Biochemist: How does a binder cover greasy helical patches while satisfying the acids and amides scattered among them? That is the problem at this site on a P-loop containing nucleoside triphosphate hydrolase from Hexamita inflata.

Target sequence: MRTQINLTIMGSQNSNKNVILQDFVQNYNLNAEPIQQFNILKIIKDIPIMFQINYIETNFEHIDTFKTVMSESNVVIICFDSSQQETVDKVQYYIPLLKMTKQQILIVDTSSSFQQQNVQFVLYVKELLEEFQIQTIEKQNIVEKIVEYNLK

Starting minibinder: MSEEEEEEERRNEEFARFLRRKLKLIEEQIEEFERKLEEDPEFYPEELEEVIRFLYRLKERFERKLERL

Predicted starting complex, target first:
Amino acid sequence: MRTQINLTIMGSQNSNKNVILQDFVQNYNLNAEPIQQFNILKIIKDIPIMFQINYIETNFEHIDTFKTVMSESNVVIICFDSSQQETVDKVQYYIPLLKMTKQQILIVDTSSSFQQQNVQFVLYVKELLEEFQIQTIEKQNIVEKIVEYNLK
Amino acid sequence: MSEEEEEEERRNEEFARFLRRKLKLIEEQIEEFERKLEEDPEFYPEELEEVIRFLYRLKERFERKLERL
Repeated sequence: MRTQINLTIMGSQNSNKNVILQDFVQNYNLNAEPIQQFNILKIIKDIPIMFQINYIETNFEHIDTFKTVMSESNVVIICFDSSQQETVDKVQYYIPLLKMTKQQILIVDTSSSFQQQNVQFVLYVKELLEEFQIQTIEKQNIVEKIVEYNLK
Repeated sequence: MSEEEEEEERRNEEFARFLRRKLKLIEEQIEEFERKLEEDPEFYPEELEEVIRFLYRLKERFERKLERL
């Protein structure tokens, strides 16, 4: 029985990926390193789960670096803000690379409200992900959802 | 031209610019991956070929969308 989840959190600089990190890690300092690692024990539904998190601070534009980081993870969370075109560009950039991985991929829109979303960007990402059969996941309760997907 | 027609034309122009940006990124990514396949033939060659084929399909899809605008 596994009690460890190896998780990568990534997205462009303005994708608000720190919002997702905060659900796992309460006290942290981010630095300028390209990859930052966190080890956090959480008890979810009475099960102790160790999260080993790779937080990707910078955009990876090299396939070698992307593939290496992804291969060390059970779960990869890719963040975008549907009000920000740059973050949508990065989702598109990463999606073809997902065919090179067997990890669980979760795409998260971090926009603060439905009203701030650019409809064209939301529809574009949704259409693109349907071709890969990748589900978006809502940011609410993401820790519990990840545990449910990875227990058994 | 009515205000409704001007707004629709403006949205189409924004979407066309968006698609042209995506096409440029796709073309750059194809070049990067084709170069990687040639320079490092042991780096996941079957998967990389599949990704390249996908990128060509995606490019064609966006080119068709752009033609309809």

Structural biologist: It has two helices and a connecting loop to work with. However plausible, the structures and binding effects here are all computed, never measured.

Biochemist: The first round makes F15E, L25A, F43W and R61W in the binder. What do the original residues touch?

Structural biologist: On the target, Phe15 meets Gln120, Leu25 meets Asp89, Phe43 covers Ile63 and Asp64, and Arg61 pairs with Glu127 and Glu131. The variant ranks worse, with no reliable pose. Removing arginine's charge beside those acids may contribute.

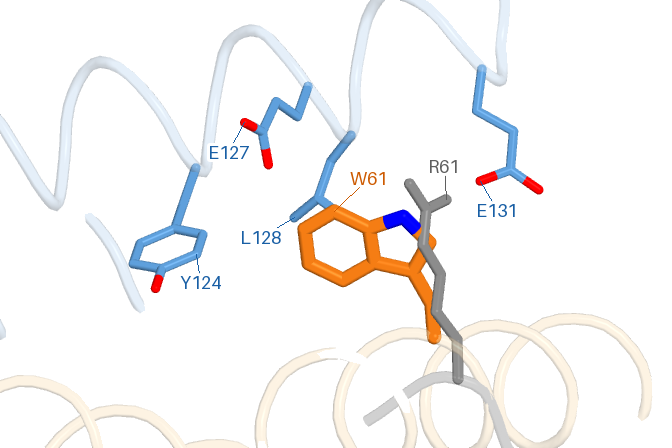
R61W near target Glu127 and Glu131, with the old side chain gray, the new one orange and target residues blue. These views use one predicted model apiece and draw its polar contacts as dashes; the text follows the consensus of the predictions, so the two can differ.

Biochemist: What about K36D with E47Q?

Structural biologist: Lys36 lies against target Ile63 and salt-bridges Asp64, while Glu47 touches target Met100. Predicted affinity is lower. The placement is uncertain, but aspartate could repel the acid that lysine attracts.

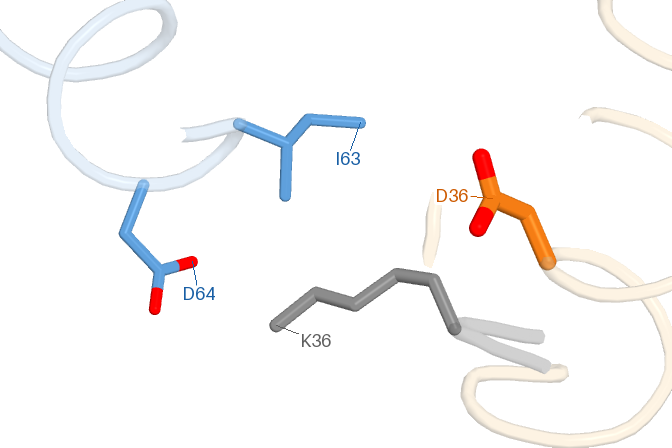
K36D beside target Ile63 and Asp64.

Biochemist: And F15Y, L25P, I26L and F33V?

Structural biologist: Besides the Phe15 and Leu25 contacts, these involve Ile26, which grazes target Gln92, and Phe33, which covers target Ile63 and Leu97. This ranks worse and has no dependable pose. Proline may disrupt the first helix, and valine offers less hydrophobic surface.

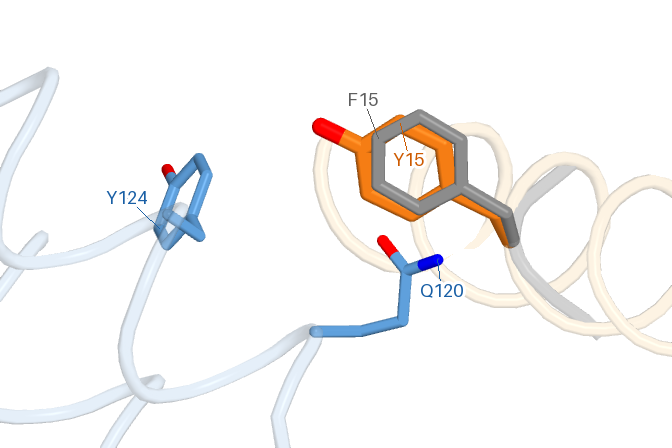
F15Y near target Gln120 and Tyr124, with the variant laid onto the earlier design's pose.

Biochemist: Suppose F43W comes with L58K.

Structural biologist: Phe43 sits in the loop over target Ile63 and Asp64, and Leu58 rests on target Leu128. Predicted affinity is essentially unchanged, so the baseline stays. Tryptophan adds target Lys67 and Met100 and hydrogen-bonds to Asp64. However, Lys58 only brushes Tyr124 and Leu128, and binder Arg57 loses its bridge to Glu131. Gains and losses may cancel.

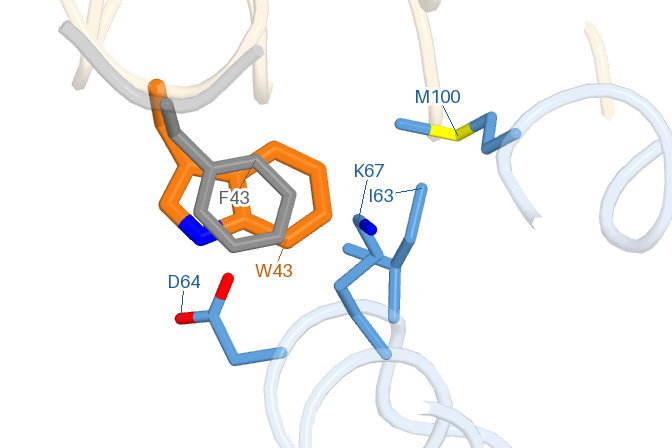
F43W among target Ile63, Asp64, Lys67 and Met100.

Biochemist: How do K22P and F62L fare?

Structural biologist: Lys22 salt-bridges target Asp89, makes a backbone hydrogen bond with Gln92 and touches Tyr124, as does binder Phe62. The pair ranks worse, without a trustworthy pose. Proline lacks an amide hydrogen, so I suspect it disturbs the helix.

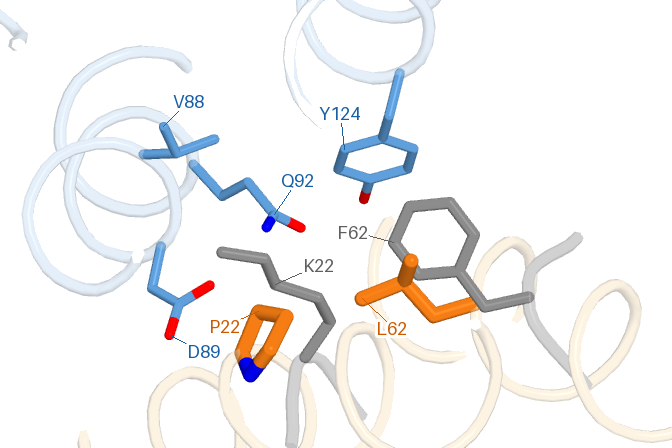
K22P and F62L near target Asp89, Gln92 and Tyr124.

Biochemist: Next come F15S, L25K, K36N and L48E.

Structural biologist: The first three positions face target Gln120, Asp89 and the Ile63–Asp64 pair, respectively. Leu48 skims target Ile63 and Met100. Predicted affinity drops, and the binder cannot be placed reliably. Putting a charge near that greasy patch is one possible cost.

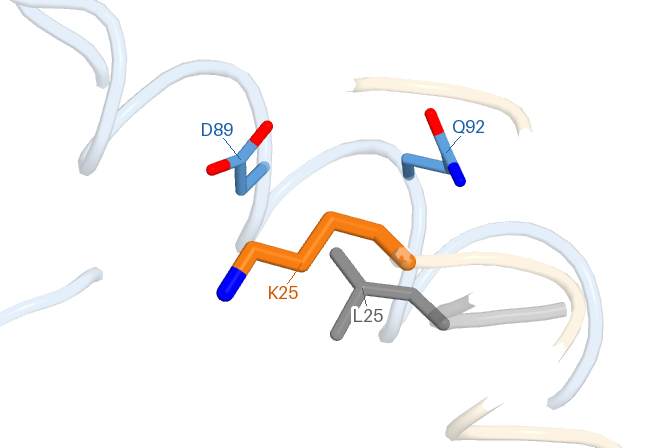
L25K beside target Asp89 and Gln92.

Biochemist: What happens with K22L, F33Y, F43L and L55R?

Structural biologist: Lys22 holds target Asp89, the phenylalanines share target Ile63, and Leu55 lies on target Pro96. The result ranks far worse. No pose is convincing, but leucine cannot pair with an acid, and arginine probably suits proline's nonpolar ring poorly.

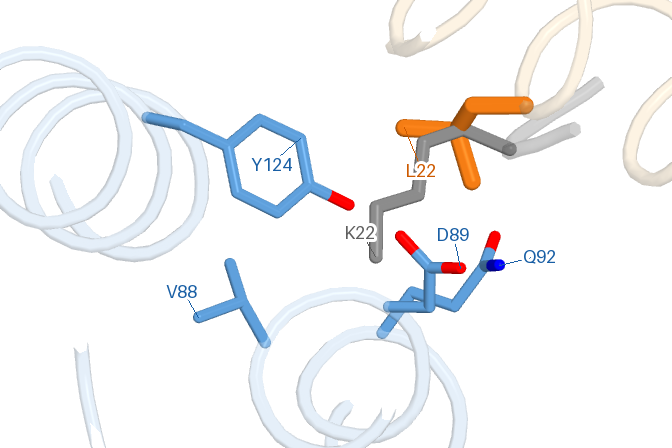
K22L near target Asp89, Gln92 and Tyr124.

Biochemist: And E32P with K36M?

Structural biologist: Glu32 hydrogen-bonds to target Tyr93, and Lys36 bridges to target Asp64. Predicted affinity is lower, again with an unresolved pose. Another helical proline or the missing charge could explain it.

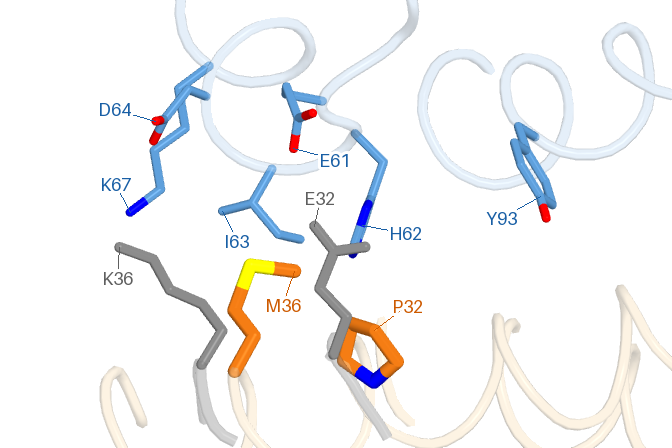
K36M and E32P near target Ile63, Asp64 and Tyr93.

Biochemist: What if F15E is paired with F62L?

Structural biologist: These phenylalanines rest on target Gln120 and Tyr124, respectively. The combination ranks far better and becomes the baseline. Glu15 hardly reaches Gln120, while Leu62 keeps the Tyr124 contact, so the contacts don't explain the gain. Both mutations appeared in earlier losing sets, which shows how little a group's result says about each member.

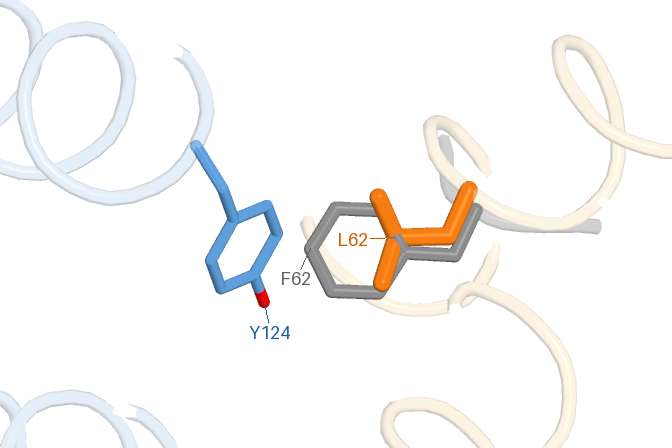
F62L beside target Tyr124.

Biochemist: From there, what do K22Q and R61K do?

Structural biologist: In this baseline, Lys22 bridges to target Asp89 and Arg61 to target Glu131. Predicted affinity is higher, and both mutations carry forward. Gln22 hydrogen-bonds to Asp89 and retains Gln92 and Tyr124, while Lys61 pairs with both Glu127 and Glu131. Binder Phe18, Gln29 and Glu32 also gain contacts, though Phe43 leaves Asp64. The overall fit may improve, but neither mutation is isolated.

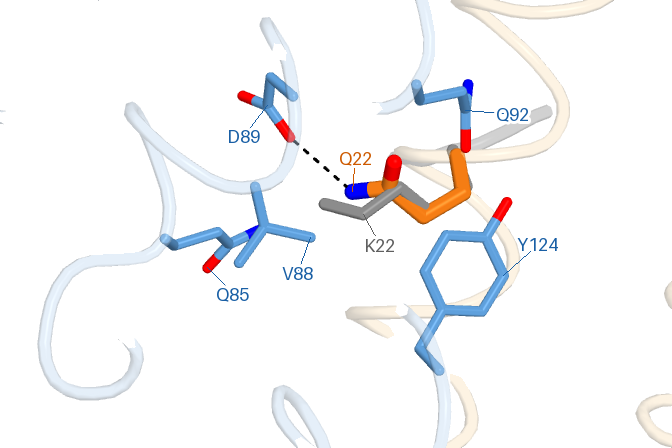
K22Q among target Asp89, Gln92 and Tyr124.

Biochemist: How about E32G and L62K?

Structural biologist: Glu32 now hydrogen-bonds to target Tyr93 and the Ile63 backbone, and Leu62 touches target Tyr124. This one ranks worse. Lys62 keeps Tyr124 and adds a bridge to Glu127, but Gly32 makes no lasting contact, and binder Phe18 loses Gln120. Glycine's missing side chain and poor helix propensity may outweigh the new bridge.

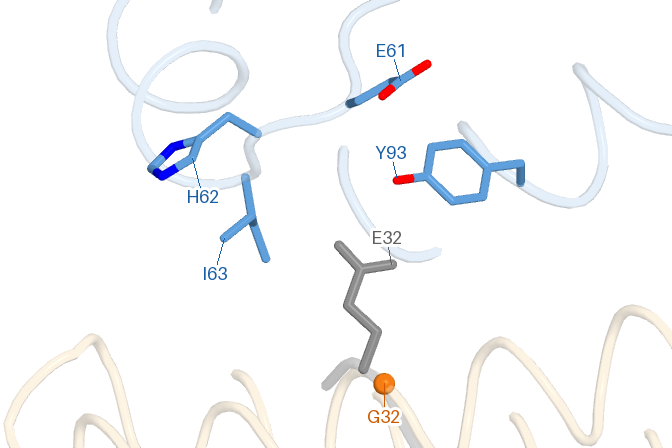
E32G near target His62, Ile63 and Tyr93.

Biochemist: Take F33M, K36Y, V51W and L55Q together.

Structural biologist: Phe33 covers target Ile63 and Leu97, Lys36 pairs with target Asp64, Val51 meets target Pro96 and Met100, and Leu55 shares Pro96. Predicted affinity is far lower. Met33 and Tyr36 keep only Ile63, Trp51 trades Met100 for Leu97, and Gln55 loses steady contact. Binder Gln29 and Glu32 shed backbone hydrogen bonds too, suggesting that the central packing is disturbed.

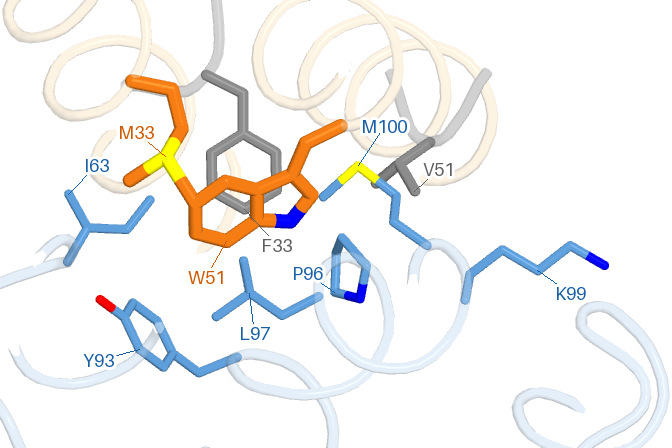
V51W and F33M near target Ile63, Pro96, Leu97 and Met100.

Biochemist: What about E6T, Q22K, Q29N and E32M?

Structural biologist: Glu6 has no stable target contact. Gln22 bonds to target Asp89, Gln29 to the backbone of target Tyr93, and Glu32 to Tyr93 and Ile63. The set ranks far worse. Thr6 stays uninvolved, Lys22 restores its salt bridge, Met32 merely rests on Tyr93, and Asn29 scarcely reaches Gln92 or Tyr93. Asparagine may be too short, leaving Tyr93 without either hydrogen-bonding partner.

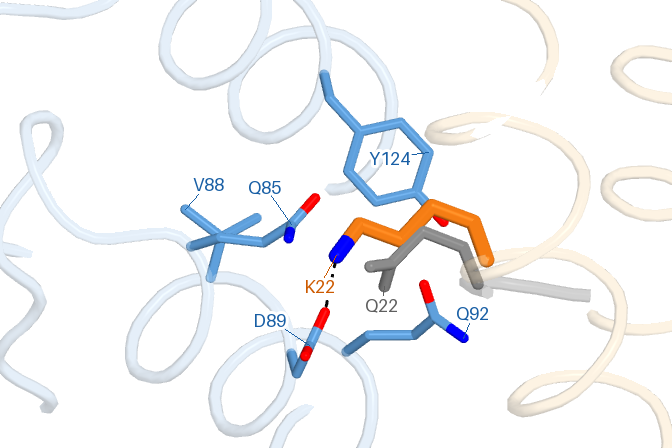
Q22K near target Asp89, Gln92 and Tyr124.

Biochemist: And E47D with F54H?

Structural biologist: Glu47 touches target Met100, and Phe54 target Phe132. The ranking holds about level, and neither is kept. Asp47 retains Met100, and His54 retains Phe132 while hydrogen-bonding to Glu131, but binder Leu58 leaves Leu128. The new bonds may only repay the cost of shedding water.

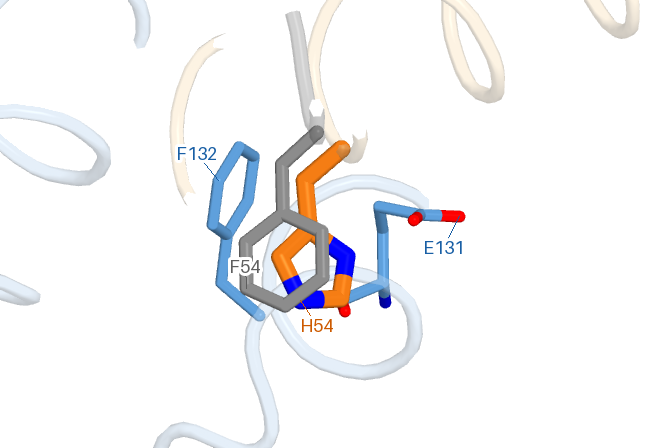
F54H beside target Glu131 and Phe132.

Biochemist: Consider R21K, E32D, F54Y and K61I.

Structural biologist: Arg21 pairs with target Asp89, Glu32 bonds to target Ile63 and Tyr93, Phe54 meets target Phe132, and Lys61 bridges target Glu127 and Glu131. Predicted affinity falls. Lys21 keeps its bridge and Tyr54 adds Lys99, but Asp32 loses steady contact and Ile61 only grazes the acids. Lost reach and lost charge are the likely costs.

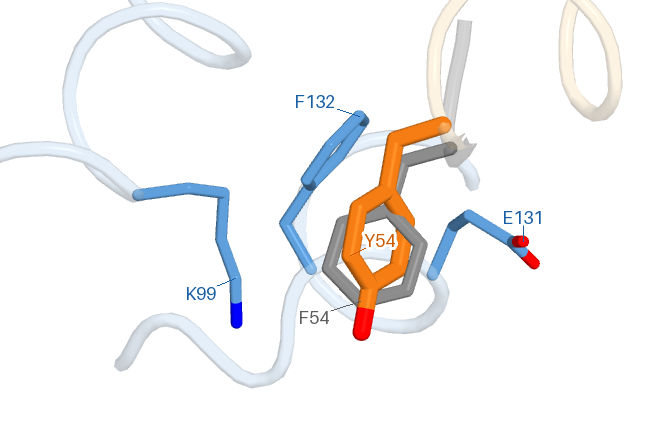
F54Y near target Lys99, Glu131 and Phe132.

Biochemist: What do R21Q, L25I, E32M and L48V give?

Structural biologist: Arg21 and Leu25 both meet target Asp89, Glu32 has its bonds to target Ile63 and Tyr93, and Leu48 touches target Met100. This ranks better and becomes the baseline. Gln21 gives up the salt bridge, but Ile25 spreads across Asp89, Gln92 and Tyr93, Met32 lies on His62 and Ile63, and Val48 keeps Met100. Binder Glu28 now hydrogen-bonds to Tyr93, and Gln29 and Arg57 gain bonds to the target backbone. Those partners may explain why methionine is tolerated here, unlike in the Asn29 variant.

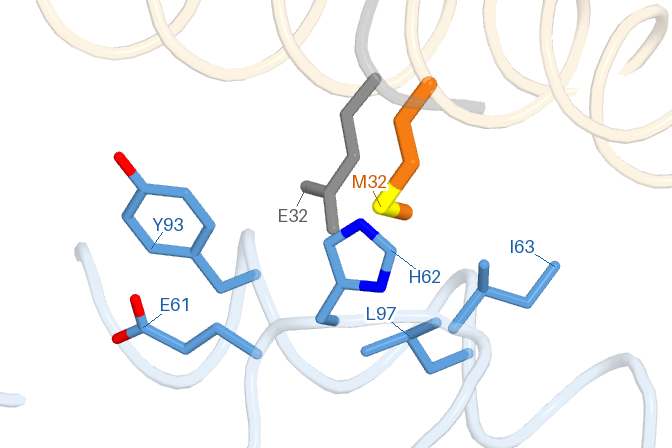
E32M near target His62, Ile63 and Tyr93.

Biochemist: Which design is best overall?

Structural biologist: That one, carrying F15E, R21Q, K22Q, L25I, E32M, L48V, R61K and F62L. It ranks far better than the start, and its interface is predicted with confidence.

Final sequence: MSEEEEEEERRNEEEARFLRQQLKIIEEQIEMFERKLEEDPEFYPEEVEEVIRFLYRLKEKLERKLERL

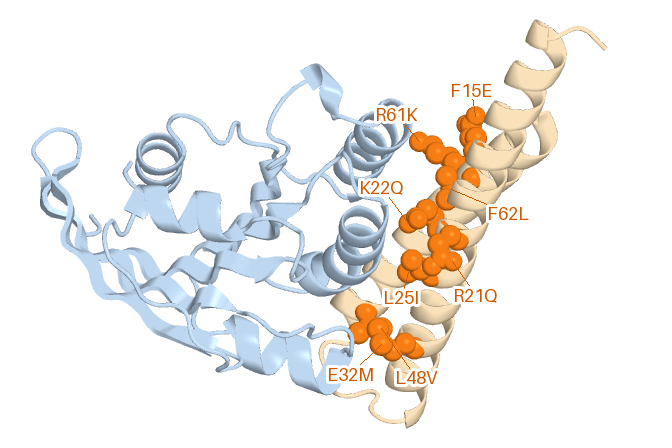
The final complex, with the target pale blue, the binder pale orange and side chains that differ from the start as orange spheres.

Biochemist: So what does this target want?

Structural biologist: The predictions favor nonpolar side chains over target Ile63, Pro96, Leu97, Met100 and Phe132, supplied by binder Met32, Phe33, Phe43, Val48, Val51, Phe54 and Leu55. Binder Phe18 and Leu62 cover target Tyr124, and position 15 needs no aromatic ring. Around target Asp89, Gln92 and Tyr93, they favor hydrogen bonds from binder Gln22, Glu28 and Gln29, with Ile25 packed alongside. Positive binder side chains suit the other acids: Lys36 for target Asp64, Arg57 and Lys61 for Glu131, and Lys65 for Glu127.

Because the mutations come in groups, the warnings are inferences. The predictions disfavor sets that put proline or glycine in the first helix, shorten residue 29 or 32, make residue 55 polar, or remove the positive charge at 36 or 61.